# Designing a nanobody against a bacterial Smr domain-containing protein

This site on a bacterial Smr domain-containing protein posed a mixed chemical problem. An exposed strand offered backbone hydrogen bonds among greasy side chains, while the helix beside it was crowded with charged groups, most of them acidic. A nanobody had to meet both surfaces at once. All structures and binding outcomes described here were computed, and none came from an experiment.

Target sequence: MDPVIIPIDGVLDLHTFAPGELKDLMHDYIDACLEAGIHDLRIIHGKGSGVMRARVRSLLKKDPRVAAVEDAPADAGGWGATLVRLNRT

Starting nanobody: DVQLVESGGGLVQAGGSLRLSCAASGFTFSKSNMYWGRQAPGKGREWVSGINPTGNVAYYASSVKGRFTISRDNAKNTLYLQMNNLKPEDTALYYCATKIRRPDNPYADIDYWGQGTQVTVSS

Backbone model:
């Protein structure tokens, strides 16, 4: 099976991942972004039943590398996406 | 003691290909994230690509996406980077790396690096 390919460009689309995969994926994506000098992220989790959104936001709020977590404005995905600002340190 | 040994670098013309290898020892390779980075003369280090422990998720910097392919062979404890359509700006010392999560703090990783292998792309 070919690997899932994730570009490190600040936009992470989670629609191909199961909720159980999120903790390690989010940790690794944030590491890669920090190494690439990217501190403003948009996490696309979908609107659905809200399970993915809640899990994403819970993981982000526990992560000490995260400075801010915000709802996306309507033109950036609204409730289907979350904006993240990472600490520069 | 963690050891990472890169090989496969060399001189290649623009448009050419190289395959880098990284032999790993001293840690549980199959449970570790692996990365490639590079450093051109007079420049800071640049993250290039990463791969998760099972190899089913691969990450790429936008500057190399579509040209480079990261892979791993957990049976051989070896990390690879296939570099196609090489450009003069790809000229750098390429090194493999791992971050090992601390047991007492999963957000405080310890970084380990190889010595690197030189890739030189002529125009």
């Amino acid at each position: 099976m070919d690997p899932v390919i994730i570009p490190i460009d600040g936009v992470l689309d989670l629609h191909t991942f199961a909720p159980g995969e999120l903790k390690d994926l989010m940790h690794d994506y944030i590491d890669a972004c920090l190494e690439a000098g990217i501190h403003d992220l948009r996490i696309i989790h979908g609107k659905g039943s809200g399970v993915m959104r809640a899990r994403v936001r819970s993981l982000l709020k526990k992560d000490p590398r995260v400075a801010a977590v915000e709802d996306a404005p309507a033109d950036a995905g609204g409730w289907g996406a979350t904006l993240v600002r990472l600490n520069r340190t | 003691d963690v050891q990472l040994v890169e090989s496969g670098g060399g001189l290649v013309q623009a448009g050419g290909s190289l395959r880098l290898s990284c032999a790993a020892s001293g840690f549980t390779f199959s449970k570790s994230n692996m990365y490639w980075g590079r450093q051109a003369p007079g420049k800071g280090r640049e993250w290039v690509s990463g791969i998760n422990p099972t190899g089913n998720v691969a990450y790429y910097a936008s500057s190399v996406k579509g040209r480079f392919t990261i892979s791993r062979d957990n049976a051989k404890n070896t990390l690879y980077l296939q570099m196609n359509n090489l450009k003069p700006e790809d000229t750098a010392l390429y090194y493999c790396a791992t971050k090992i999560r601390r047991p007492d703090n999963p957000y405080a990783d310890i970084d380990y690096w190889g010595q690197g292998t030189q890739v030189t792309v002529s125009s």

Residues are numbered sequentially along each chain, without an antibody numbering scheme. In the starting model, the binder's CDR2 loop ran along the target's strand, and CDR3 faced the helix. Each variant was made from the running best and compared with it, and every replacement was in the binder.

1. Tyr35Leu + Ile100Phe. Tyr35 in CDR1 only grazed the target's Asp31, and Ile100 in CDR3 had no lasting contact. The pair brought a predicted gain and became the running best. Neither new side chain held on to the target, but the binder's Lys99 gained a salt bridge to target Asp31 while losing its packing against Glu35. The benefit may have been indirect, through the positioning of CDR3.

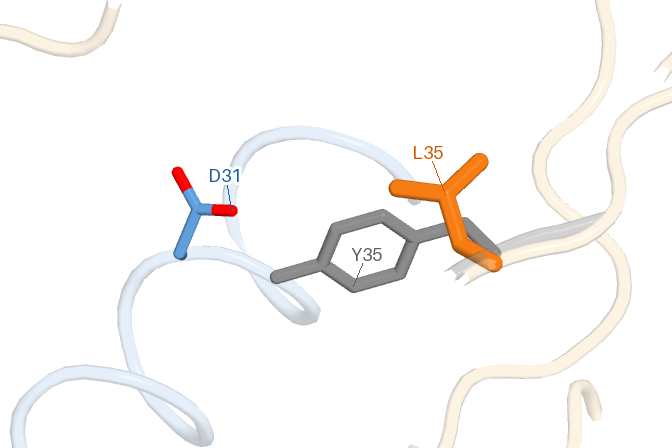
Tyr35Leu beside target Asp31, with the old side chain in gray, the new one in orange and the target residue in blue. Only one of the repeated predictions is pictured each time, with dashes for its possible hydrogen bonds; only those that persist from model to model count as bonds in the text.

2. Asn33Phe + Gly55Asp. Asn33 in CDR1 hydrogen-bonded to target Asp28, while Gly55 in CDR2 brushed target Pro3. The predicted loss was large, and the model could not place the binder reliably. Phenylalanine could not supply that hydrogen bond, and aspartate added negative charge near an acidic surface, so either might have been responsible.

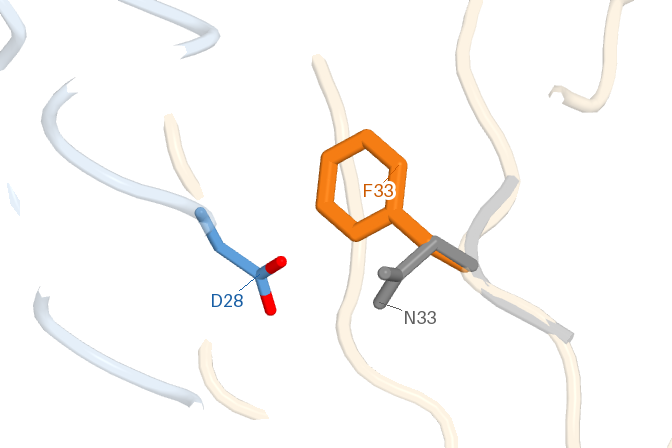
Asn33Phe near target Asp28, with the variant laid onto the earlier design's pose.

3. Tyr107Ala. This CDR3 tyrosine rested against the target's His27, Asp63 and Pro64. Predicted binding was essentially unchanged, and the running best kept its tyrosine. Alanine just reached target Arg65, and the binder's Lys99 picked up packing against target Asp31. The ring apparently contributed less than its contacts suggested.

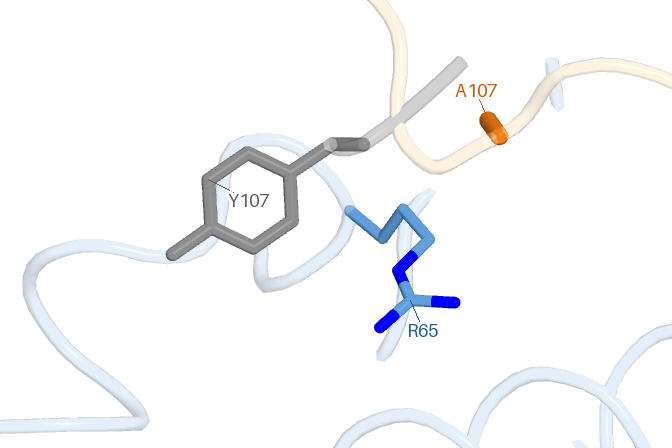
Tyr107Ala near target Arg65, with the old binder laid onto the new pose.

4. Asp109Tyr. Asp109 in CDR3 sat close to another negative charge, the target's Asp31. By the model, the variant was far less likely to bind, and no dependable pose emerged. Any relief from repulsion was perhaps outweighed by the difficulty of fitting a bulky ring there.

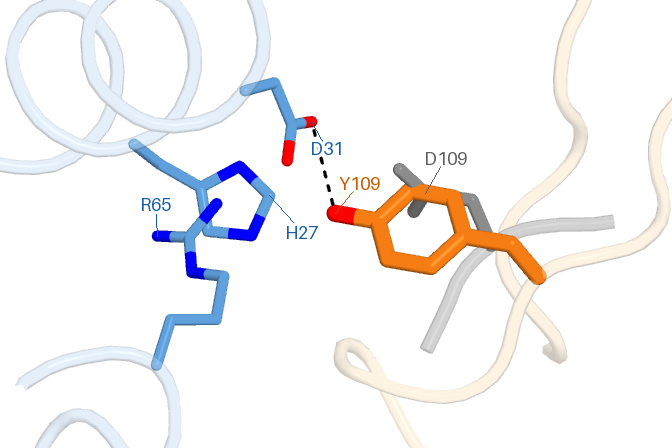
Asp109Tyr with target His27, Asp31 and Arg65.

5. Phe100Ile. This restored the original CDR3 residue in place of a phenylalanine that made no persistent target contact. The variant underperformed in silico. Isoleucine made no such contact either, and the backbone hydrogen bond from binder Pro106 to target His27 disappeared. Phe100 therefore helped in its own right, possibly by supporting the loop's shape.

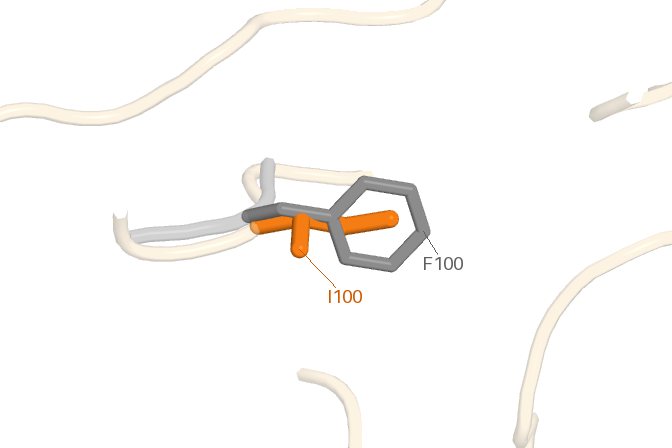
Phe100Ile, with no target residue close enough to be drawn.

6. Ala58Met. Ala58 in CDR2 lay against target Pro3 and paired its backbone with those of target Val4 and Ile6. The result was a predicted loss. Methionine kept all the same contacts, so they did not explain the difference.

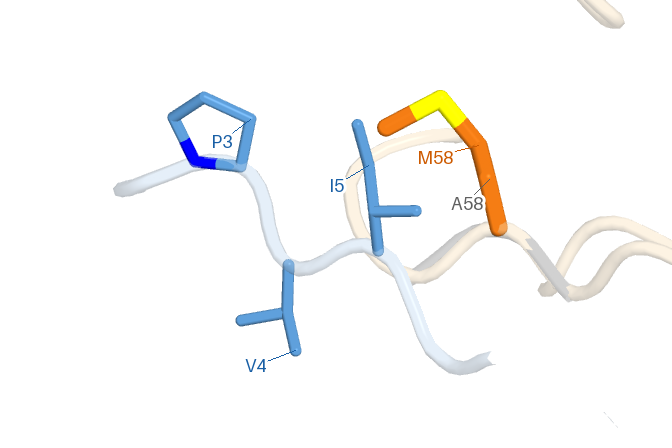
Ala58Met alongside target Pro3, Val4 and Ile5.

7. Arg101Phe. Arg101 in CDR3 formed salt bridges with the target's Asp24 and Asp28, and both hydrogen-bonded to and leaned on its His27. This variant underperformed severely in silico, leaving no trustworthy pose. A phenyl ring could offer packing but neither charge nor hydrogen bonds, which suggested that arginine's polar end was an anchor.

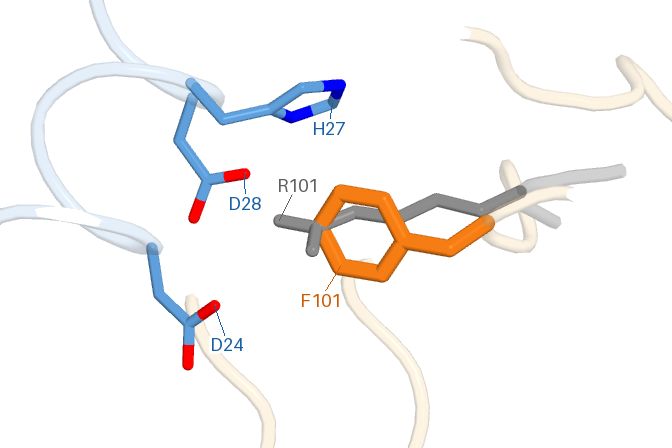
Arg101Phe with target Asp24, His27 and Asp28.

8. Asn33His + Lys99Val. Asn33 donated a hydrogen bond to target Asp28, and Lys99 in CDR3 bridged to target Asp31 and Glu35. A large predicted loss followed, with the binder's placement uncertain. Removing a positive charge from between two acids was a plausible cause, although the two replacements were not separated.

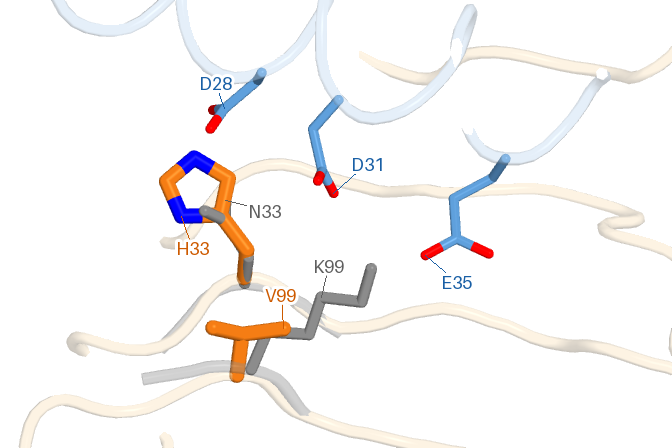
Asn33His + Lys99Val laid onto the earlier design's pose, with target Asp28, Asp31 and Glu35.

9. Pro106Glu. Pro106 in CDR3 met the target through a backbone hydrogen bond to His27. The variant outperformed the running best in silico and took its place. Glutamate preserved that bond and added a salt bridge to target Lys23. The likely lesson was that even a mostly acidic helix can reward a negative charge placed beside a basic residue.

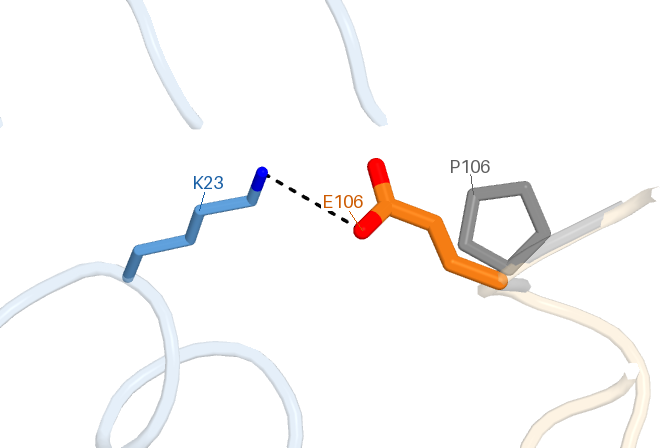
Pro106Glu beside target Lys23.

10. Gly55Tyr. Gly55 in CDR2 made only glancing contact with target Pro3. The model judged this variant less likely to bind. Tyrosine packed against target Asp24 and Leu25 and hydrogen-bonded to Asp28 and the Asp24 backbone, while the binder's Asn52 and Asn56 also gained contacts. However, binder Glu106 and Tyr107 both lost their hold on target His27. Making room for the ring may have disturbed CDR3.

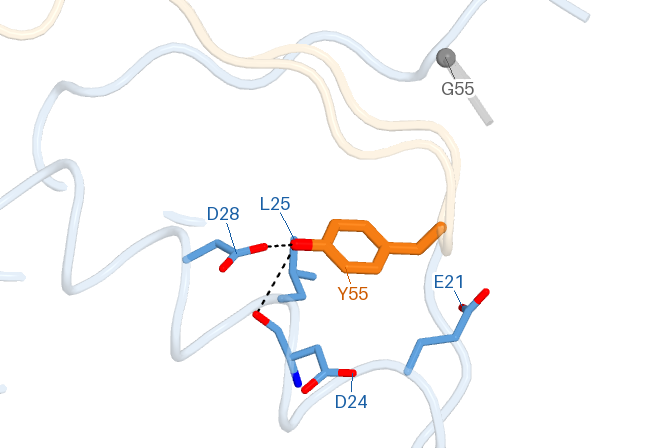
Gly55Tyr with target Glu21, Asp24, Leu25 and Asp28, the old binder laid onto the new pose.

11. Asn33Asp + Lys99Leu. The old residues supplied the hydrogen bond to target Asp28 and the salt bridges to target Asp31 and Glu35. Predicted binding fell sharply, and the model settled on no reliable arrangement. Adding an acid while removing a base probably made this face a poor match for the helix.

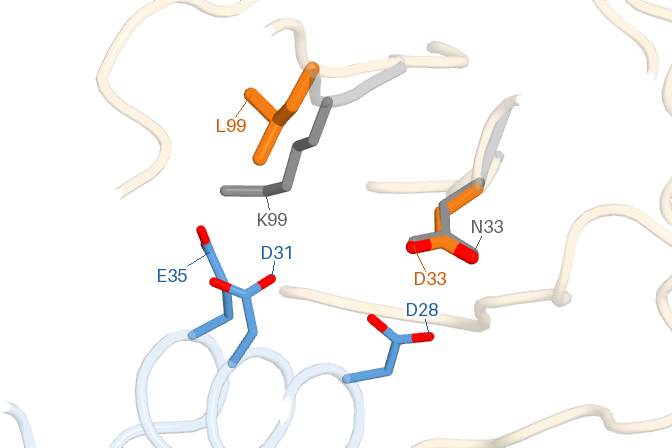
Asn33Asp + Lys99Leu laid onto the earlier design's pose, near target Asp28, Asp31 and Glu35.

12. Tyr59Leu. Tyr59 in CDR2 nestled between strand and helix, against the target's Ile6, Ile8, Leu25, Asp28 and Tyr29. The replacement caused a large predicted loss. Of those partners, leucine reached only Ile8 and Tyr29. Contacts shifted elsewhere too: binder Val57, for example, met target Phe17, while binder Glu106 and Tyr107 let go of target His27. Being hydrophobic seemed insufficient without the ring's reach.

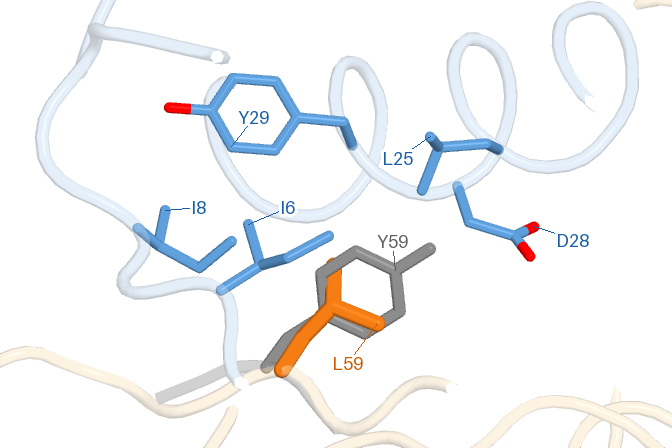
Tyr59Leu among target Ile6, Ile8, Leu25, Asp28 and Tyr29.

13. Asp109Thr + Asp111Thr. These CDR3 aspartates lay near the target's Asp31 and Glu35, respectively. The variant was more likely to bind, by the model, and became the running best. Thr109 lightly touched target His27 and Asp31, Thr111 had no stable contact, and binder Tyr107 came off target His27. The gain probably came from removing repulsion without adding much bulk, though neither replacement was tested alone.

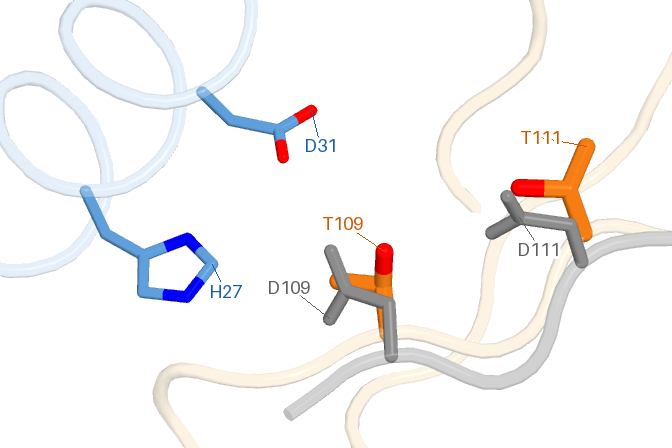
Asp109Thr + Asp111Thr with target His27 and Asp31.

14. Tyr59Asn + Arg101Ser. Tyr59 covered the target's Ile6, Ile8, Leu25 and Tyr29, while Arg101 engaged its Asp24, His27 and Asp28. In silico, the pair underperformed by a wide margin and gave no credible pose. Short polar side chains presumably could replace neither the hydrophobic packing nor the salt bridges.

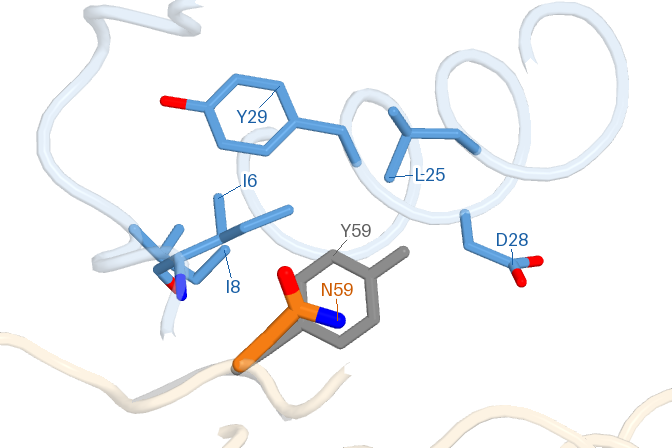
Tyr59Asn among target Ile6, Ile8, Leu25, Asp28 and Tyr29.

15. Lys99His. Lys99 lay against target Asp31 and formed salt bridges with both it and Glu35. The model found binding far less likely. Histidine merely skimmed Glu35, although binder Tyr107 regained its contact with target His27. This single replacement pointed to a need for lysine's length and charge, since histidine is shorter and mostly neutral.

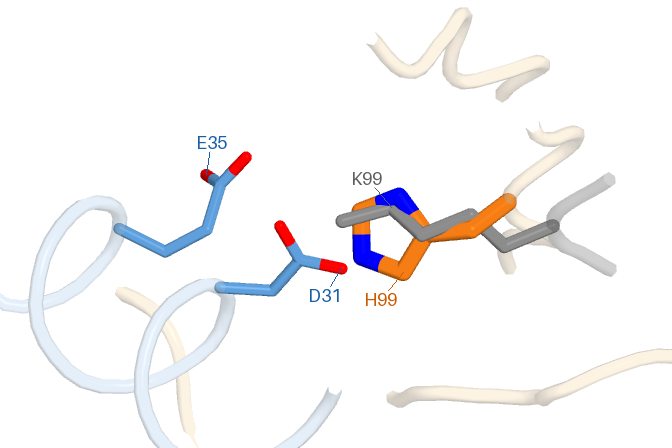
Lys99His with target Asp31 and Glu35.

16. Glu106Tyr + Tyr107Ile. Glu106 held target Lys23 by a salt bridge and His27 by a backbone hydrogen bond, and Tyr107 rested on target Asp63, Pro64 and Arg65. Together the replacements produced a steep predicted loss. Tyr106 only packed against Lys23, while Ile107 made a backbone hydrogen bond to His27 and touched Pro64 and Arg65. The missing salt bridge probably contributed, but a cost from the branched isoleucine could not be excluded.

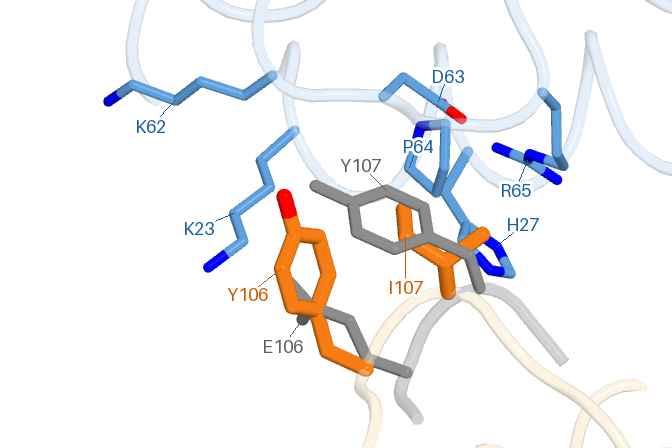
Glu106Tyr + Tyr107Ile with target Lys23, His27, Lys62, Asp63, Pro64 and Arg65.

17. Ala58Lys + Phe100Val. Ala58 touched target Pro3 and paired with the target's strand, whereas Phe100 had no regular partner on the target. The variant underperformed in silico. Lysine retained alanine's contacts and added target Ile5, and valine made no steady contact. Both positions had already been sensitive to single replacements, so either could have mattered.

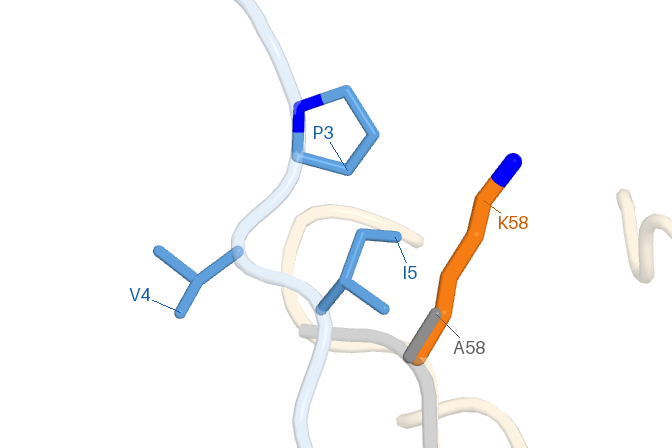
Ala58Lys alongside target Pro3, Val4 and Ile5.

18. Ala58Tyr. The same alanine, against target Pro3 and backbone-bonded to Val4 and Ile6, was replaced alone. Binding became less likely, by the model. Tyrosine kept those contacts and reached target Ile5, and binder Tyr60 gained packing against target Ile6 and Pro7. The added contacts left the loss unexplained, but every larger residue tried here had fared worse, suggesting a preference for a small one.

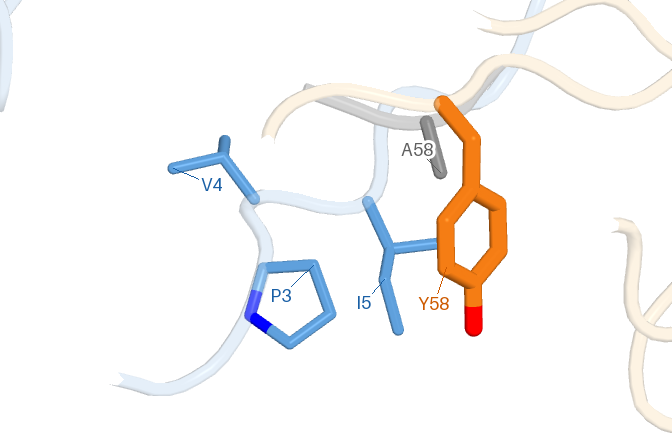
Ala58Tyr alongside target Pro3, Val4 and Ile5.

19. Asn33His + Asn56Trp. By now Asn33 scarcely reached target Asp28, while Asn56 in CDR2 shared a backbone hydrogen bond with target Val4. The outcome was a predicted loss. Histidine packed against Asp28, tryptophan kept the backbone bond and touched target Met1, and binder Tyr107 returned to target His27. These contacts offered no clear explanation, though packing against a potentially mobile chain end may be worth little.

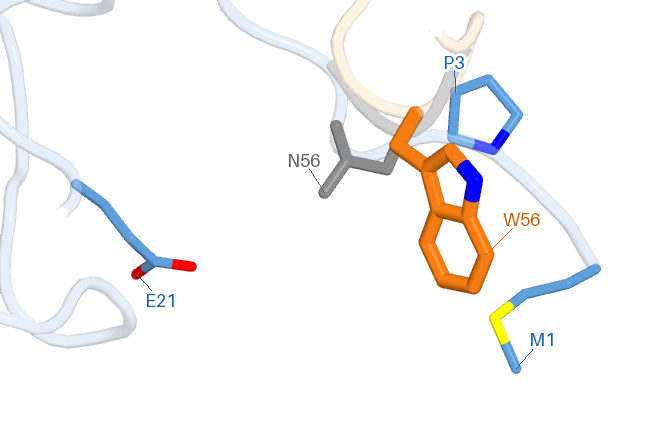
Asn56Trp with target Met1, Pro3 and Glu21.

The best design overall was variant 13, carrying Tyr35Leu + Ile100Phe + Pro106Glu + Asp109Thr + Asp111Thr. It far outperformed the starting nanobody in silico, and its interface was predicted with confidence.

Final nanobody: DVQLVESGGGLVQAGGSLRLSCAASGFTFSKSNMLWGRQAPGKGREWVSGINPTGNVAYYASSVKGRFTISRDNAKNTLYLQMNNLKPEDTALYYCATKFRRPDNEYATITYWGQGTQVTVSS

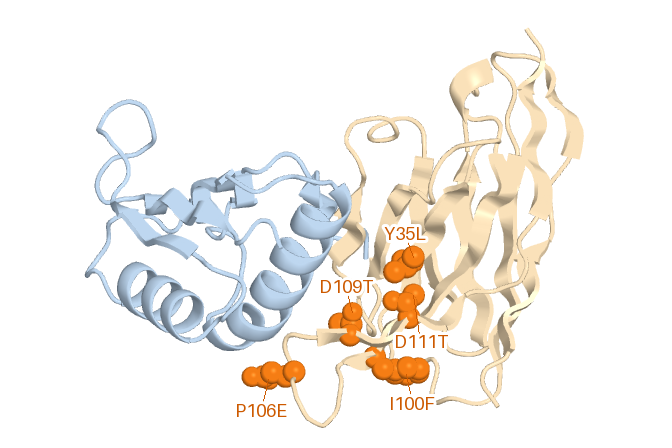
The whole final complex, with the target in pale blue, the binder in pale orange and the side chains that differ from the start as orange spheres.

Along the target's strand, the predictions favored backbone pairing through binder Asn56, Ala58 and Tyr60, with a small side chain at 58. They favored a large aromatic at 59 to span the target's Ile6, Ile8, Leu25 and Tyr29. The binder's Trp47, Val57 and Lys65 added packing but were never varied.

Along the helix, the predictions favored charges matched locally: binder Lys99 for target Asp31 and Glu35, binder Arg101 for target Asp24 and Asp28, and binder Glu106 for target Lys23. Elsewhere in CDR3, small neutral threonines were preferred to the pair of acids at 109 and 111, phenylalanine helped at 100 without steady target contact, and 107 tolerated alanine. The things to avoid, by the model, were losing either positive anchor, shrinking Tyr59, and adding bulk at binder positions 55, 58 or 109, even where it created more contacts.